The binder covers a largely hydrophobic patch of loops and neighbouring helix surface on bacterial molybdopterin-guanine dinucleotide biosynthesis protein B. All structures and binding changes reported here are computational predictions, not observations.

Target sequence: MKVLGLAGWSGAGKTTLIEKLIPLCGADGLKVTLIKQTHHDVDIDQPGKDSWRARQAGAHEVLLASGRRWALMHERRDGAEPGLQDLLARLAPVDLVLVEGCKREVIPKLEVHRRANNQPWLYPGDAAIVAVASDMAPPGGMLRLDLNDVAAIYQFIRTTMGV

Starting minibinder, 80 residues: SEEQRAIAVATAYVVEFLQEIQRAPEKERKYEVVLLNKDGKELRAFAATEKDARKVARAARKKLAEKFGGRFRVTVRRRQ

The binder's first helix supplies most of the interface. Its Gln4 hydrogen-bonds to the backbone of target Gly141 and, with Arg5, rests against target Leu143. Further along, Ala8 meets target Val130 and Phe156, while Val9, Thr11 and Ala12 meet target Thr160, Val130 and Pro108, respectively. Val15 sits among target Val106, Ile107, Pro108 and Ala128, and Gln19 also reaches Val106. Binder Glu16 and Glu26 form salt bridges with target Lys2 and Arg104. All changes are to the binder, and each variant is built on and compared with the baseline, the best design so far.

On this prediction, Gln4→Tyr/Arg5→Lys/Ala8→Gly would make binding much weaker. No reliable placement emerges, so the new contacts are unknown. Glycine removes the methyl group facing target Val130 and Phe156 and may loosen the helix, although the other changes could also contribute.

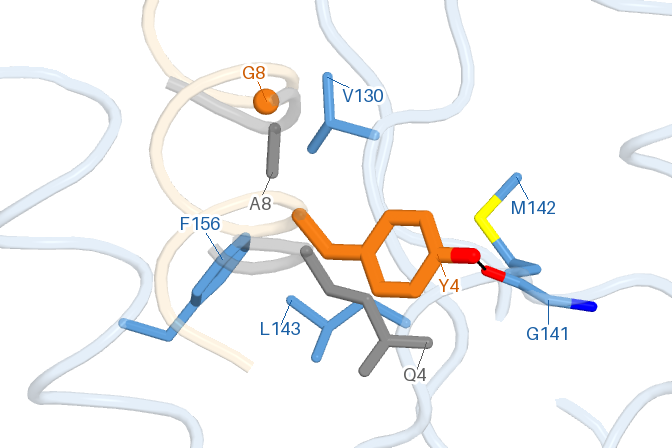
Gln4→Tyr and Ala8→Gly near target Val130, Gly141, Leu143 and Phe156, with old side chains gray, new ones orange and target residues blue. Throughout, dashed lines are the polar contacts of just the one model drawn; the text counts only contacts that most of the models share.

Between the baseline and Arg5→Leu/Tyr31→Arg/Arg58→Ala, the better predicted binder is the baseline. Only Arg5 has a steady partner beforehand, target Leu143. The variant's docking is uncertain, and the changes in the first strand (31) and second helix (58) might act through the binder's fold.

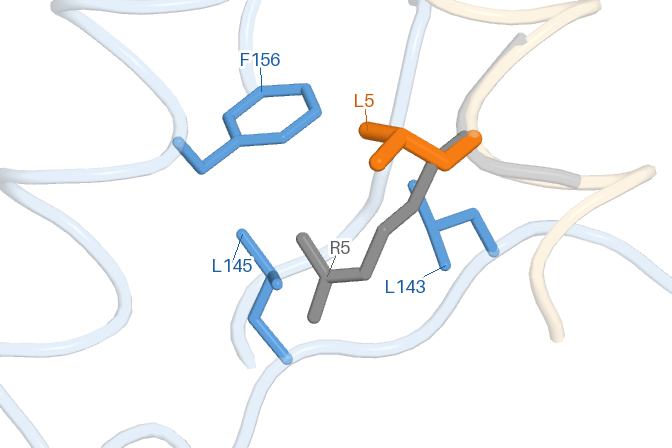
Arg5→Leu beside target Leu143, Leu145 and Phe156.

As modelled, Ala12→Lys/Glu16→Gln/Leu43→Val is a loss for binding. The complex is poorly defined, but charge offers a possible reason: lysine arrives beside nonpolar target Pro108 while the acidic partner of target Lys2 disappears. Valine also shortens the second-strand side chain that meets target Ala127.

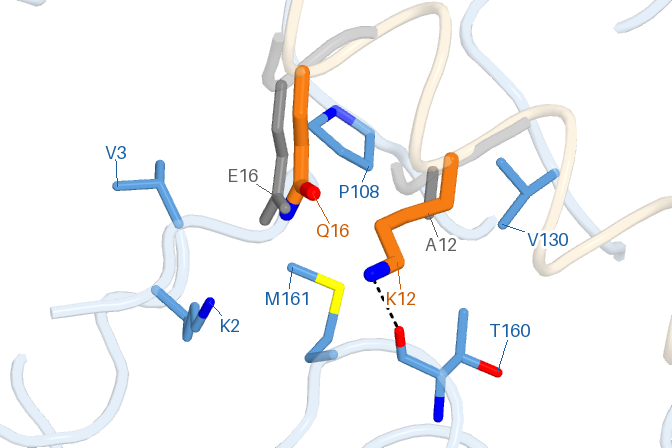
Ala12→Lys and Glu16→Gln with target Lys2, Pro108 and Met161.

Ala8→His/Val15→Tyr is expected to weaken binding greatly. Two compact side chains on the helix's binding face become rings, which may crowd target Val130 and the hollow around target Pro108. The variant has no dependable bound structure to confirm this.

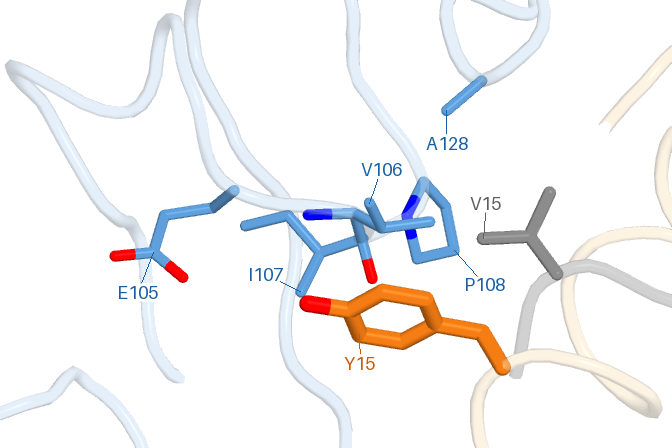
Val15→Tyr, overlaid on the baseline complex, among target Val106, Ile107, Pro108 and Ala128.

Of the baseline and Val9→Thr/Gln19→Ile, the calculation favors the baseline. The original helix residues lie against target Thr160 and Val106. Both replacements look plausible for such neighbours, and with the new arrangement unresolved, the contacts do not explain the loss.

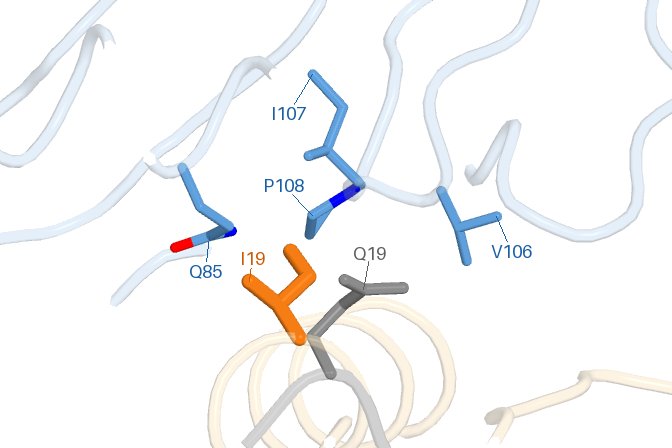
Gln19→Ile near target Gln85, Val106 and Ile107.

In the model, Gln4→Leu/Arg5→Met/Arg29→Ile is roughly neutral for binding and is not carried forward. Leu4 lies against target Gly141 and Leu143 without the hydrogen bond, and Met5 meets target Phe156 instead of Leu143. Loop position 29 gives up a marginal touch on target Val106, and binder Val9 leaves target Thr160. New hydrophobic contact may offset these losses.

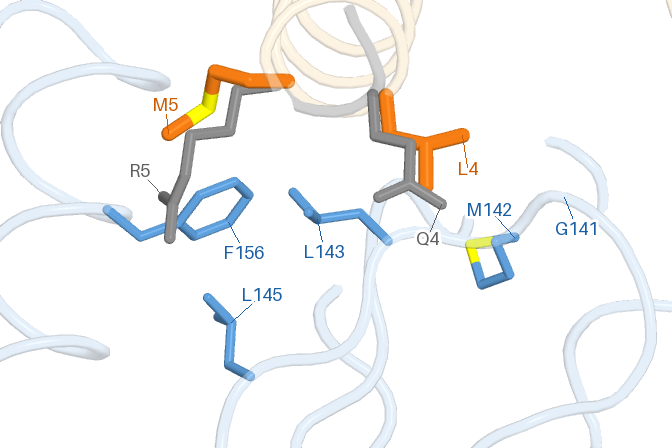
Gln4→Leu and Arg5→Met with target Gly141, Leu143 and Phe156.

Ala8→Phe/Glu16→Tyr would, by prediction, make binding far weaker. The binder finds no well-defined position. Phenylalanine probably needs more room than target Val130 and Phe156 allow, and tyrosine cannot replace the salt bridge to target Lys2.

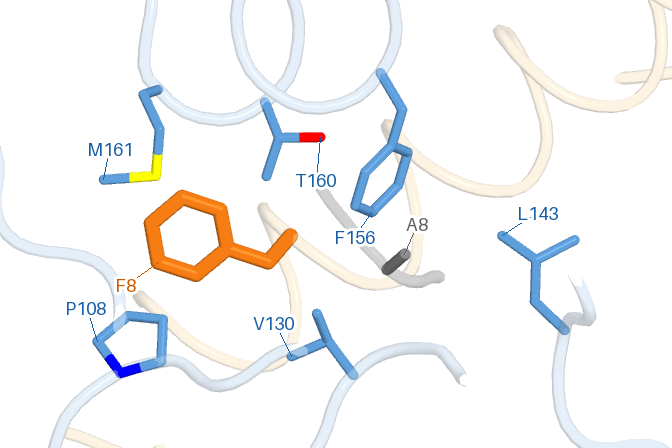
Ala8→Phe among target Val130, Leu143 and Phe156.

When Val9→Thr/Gln19→Glu/Glu26→Pro is compared with the baseline, the baseline is by far the better computed binder. Glutamate brings charge toward hydrophobic target Val106, and proline removes the loop's acidic partner for target Arg104. Either could matter, but the variant's geometry is too uncertain to say.

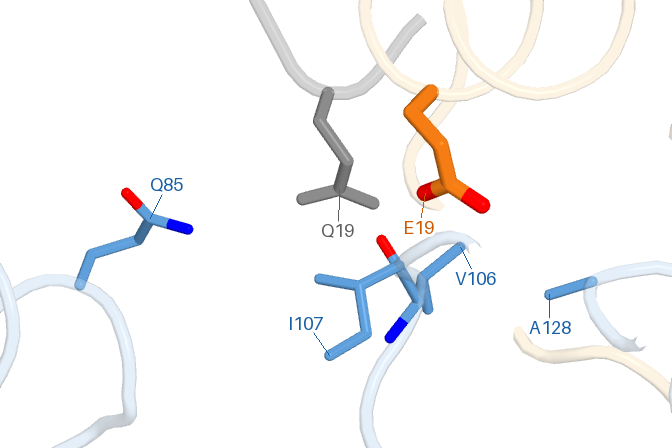
Gln19→Glu beside target Gln85, Val106 and Ile107.

Computationally, Arg5→Leu/Ala12→Gln is a large loss for binding. The original residues touch target Leu143 and Pro108, and their replacements cannot be located reliably. A flexible polar amide may be a poor match for that proline's ring, although Arg5→Leu also appears in an earlier loss.

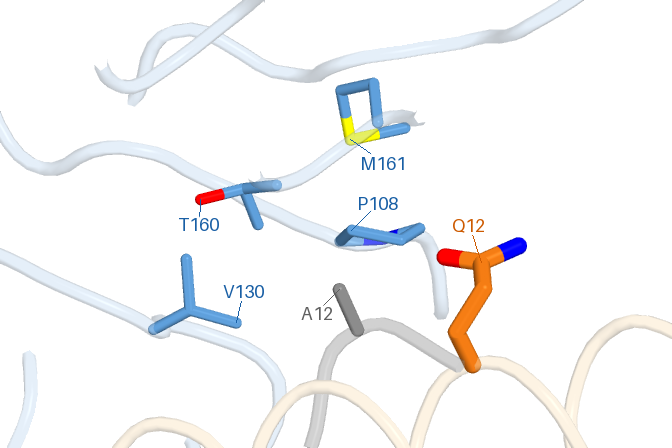
Ala12→Gln, overlaid on the baseline complex, near target Pro108, Thr160 and Met161.

Ala8→Ile/Ala12→Thr/Gln19→Gly is predicted to weaken binding sharply. All three replacements favor a helix less than the originals, and glycine removes the side chain lying on target Val106. Isoleucine may also crowd target Val130, though no clear binding mode is obtained.

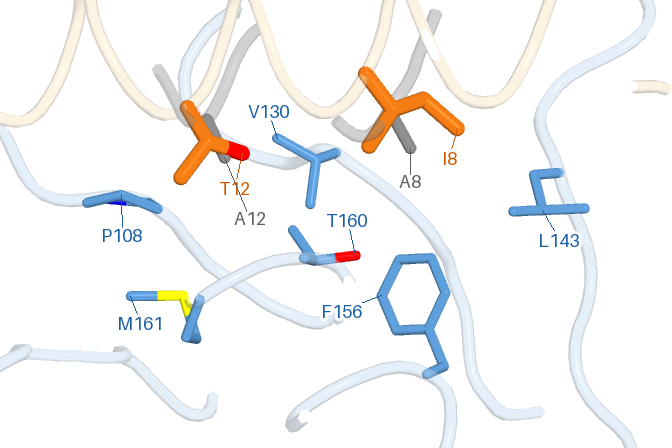
Ala8→Ile and Ala12→Thr with target Pro108, Val130 and Phe156.

Between the baseline and Val9→Gln/Ala12→Tyr, the better predicted binder is the variant, which becomes the new baseline. Gln9 keeps the contact with target Thr160. Tyr12 retains target Pro108 and extends to Thr160 and Met161, while binder Glu16 loses its contact with that proline. The aromatic ring plausibly covers nonpolar surface beyond alanine's reach, but the two changes are not tested separately.

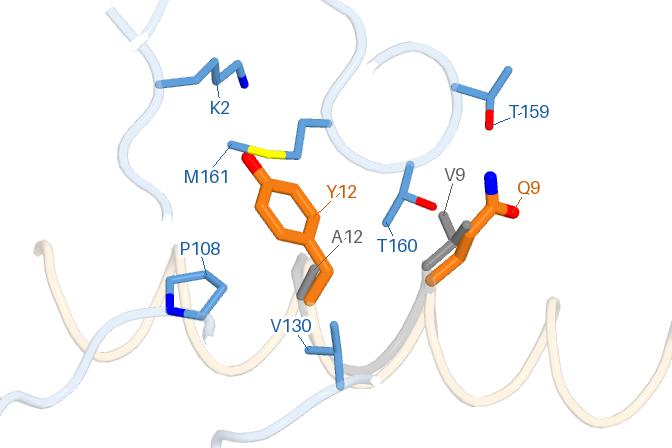
Val9→Gln and Ala12→Tyr beside target Pro108, Thr160 and Met161.

As modelled, Ala8→Ile/Val15→Ser/Glu26→Asp is a major loss for binding. In this baseline, Ala8 touches target Phe156, Val15 meets target Ile107, Pro108 and Ala128, and Glu26 pairs with target Arg104. The new contacts are undetermined, but serine probably underfills a hydrophobic site, while isoleucine again adds bulk at position 8.

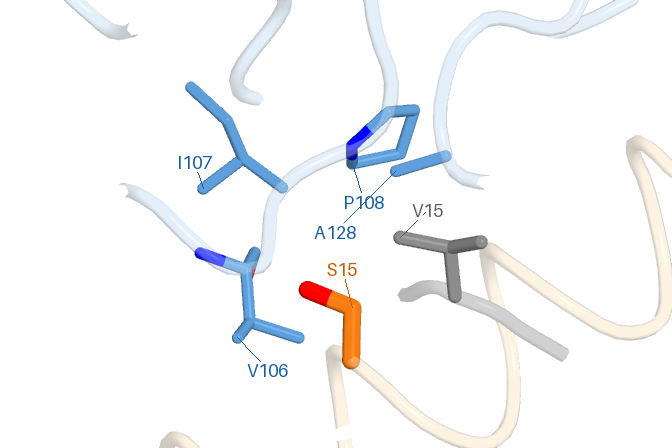
Val15→Ser, overlaid on the baseline complex, among target Ile107, Pro108 and Ala128.

On this prediction, Val15→Trp/Glu16→Lys would make binding much weaker. No trustworthy complex results. Tryptophan is probably too large for the space that valine occupies, and lysine replaces the salt bridge to target Lys2 with a likely repulsion.

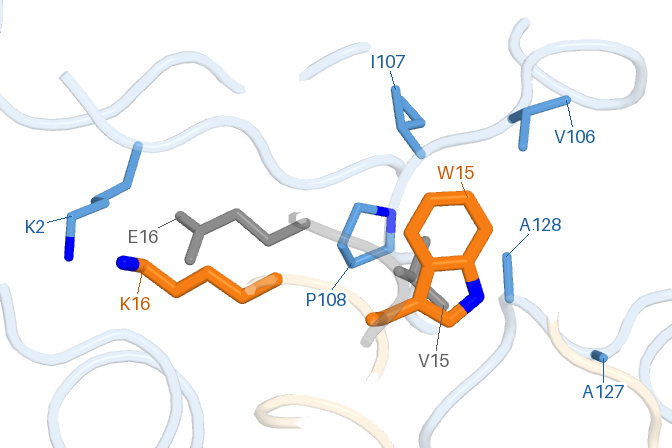
Val15→Trp and Glu16→Lys near target Lys2, Ile107, Pro108 and Ala128.

Of the baseline and Gln9→Leu/Gln22→Val/Phe46→Leu, the calculation strongly favors the baseline. There, Gln9 meets target Thr160, while Gln22 in the loop and Phe46 in the second strand both touch target Val106. The variant cannot be placed with assurance, and these contacts single out no cause.

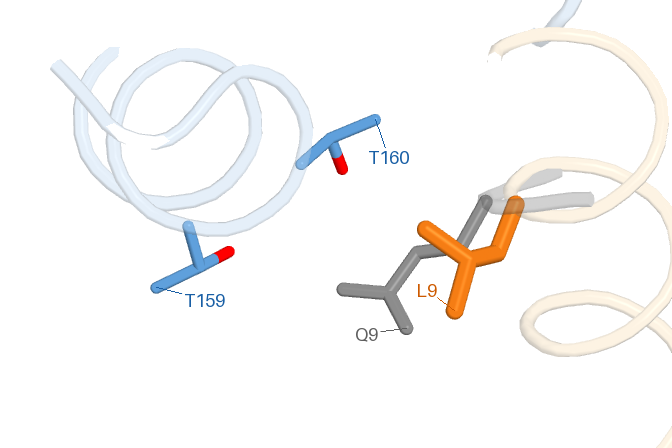
Gln9→Leu beside target Thr159 and Thr160.

In the model, Ala8→Ser/Leu18→Tyr/Phe46→Leu is a large gain for binding, and all three changes enter the baseline. Ser8 exchanges contact with target Phe156 for Leu143 and hydrogen-bonds to the backbone of target Val130, apparently adding a polar anchor with little bulk. On the same helix, Tyr18 rests on target Val106, which leucine only grazes. Leu46 keeps target Val106 and adds Ala127, which binder Arg44 now also meets. Binder Gln22 loses target Val106, and Glu26 loses target Arg104, so that salt bridge appears dispensable here. The gain cannot be assigned to any one change.

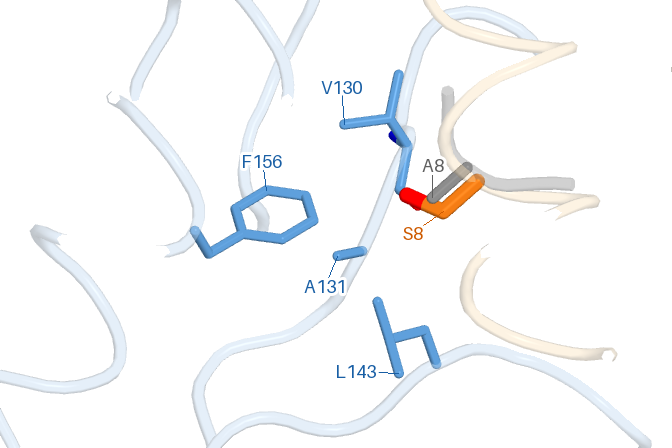
Ala8→Ser with target Val130, Ala131, Leu143 and Phe156.

Gln4→Tyr/Arg5→Glu/Val15→Gly is expected to weaken binding greatly. The first two changes alter the cover over target Leu143, and glycine removes the side chain against target Ile107, Pro108 and Ala128. The bound arrangement is unclear, but an empty hollow and a looser helix are plausible costs.

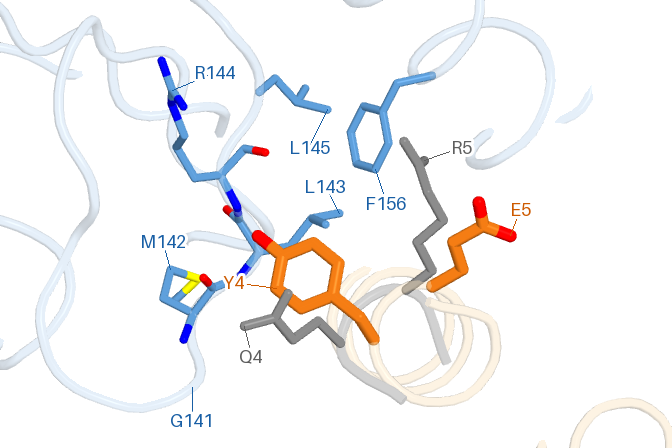
Gln4→Tyr and Arg5→Glu, overlaid on the baseline complex, near target Gly141, Leu143 and Phe156.

Between the baseline and Gln4→Ser/Gln19→Phe, the far better predicted binder is the baseline. Serine may be too short to cover target Gly141 and Leu143, and phenylalanine may fit poorly where Gln19 now meets target Ile107. Without a settled structure, both explanations are tentative.

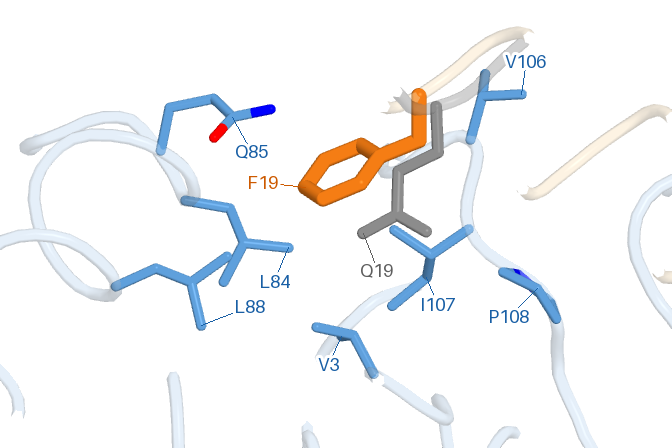
Gln19→Phe among target Gln85, Leu88 and Ile107.

The best design overall carries Ala8→Ser/Val9→Gln/Ala12→Tyr/Leu18→Tyr/Phe46→Leu. It is predicted to bind far better than the starting design, and its interface is modelled with confidence.

Final sequence: SEEQRAISQATYYVVEFYQEIQRAPEKERKYEVVLLNKDGKELRALAATEKDARKVARAARKKLAEKFGGRFRVTVRRRQ

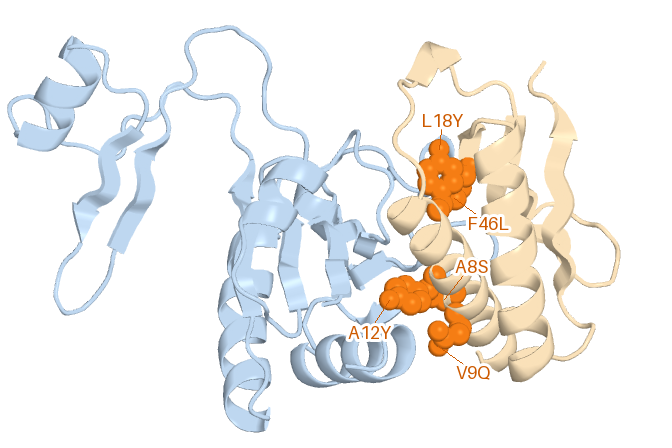
The final complex, with the target pale blue, the binder pale orange and side chains that differ from the start as orange spheres.

The predictions favor a helix whose side chains are closely matched in size to this surface, although every preference is inferred from combined changes. At the centre, they favor a small residue at binder position 8, with serine able to bond to the backbone of target Val130, beside Thr11. Gln9 hydrogen-bonds to the backbone of target Thr160 in the final model, aromatic Tyr12 spans target Pro108, Thr160 and Met161, and compact, hydrophobic Val15 fits among target Ile107, Pro108 and Ala128.

Around this core, the favored design keeps an acid at position 16 for target Lys2 and glutamine at 19, while Tyr18, Arg44 and Leu46 cover target Val106 and Ala127. Positions 4 and 5, near target Leu143, accept leucine and methionine together without predicted benefit. The changes to avoid are those that recur in predicted losses: bulk at position 8, aromatic or very small residues at 15, nonaromatic polar residues at 12, removal of the negative charge at 16, replacement of Gln19, and glycine along the binding helix.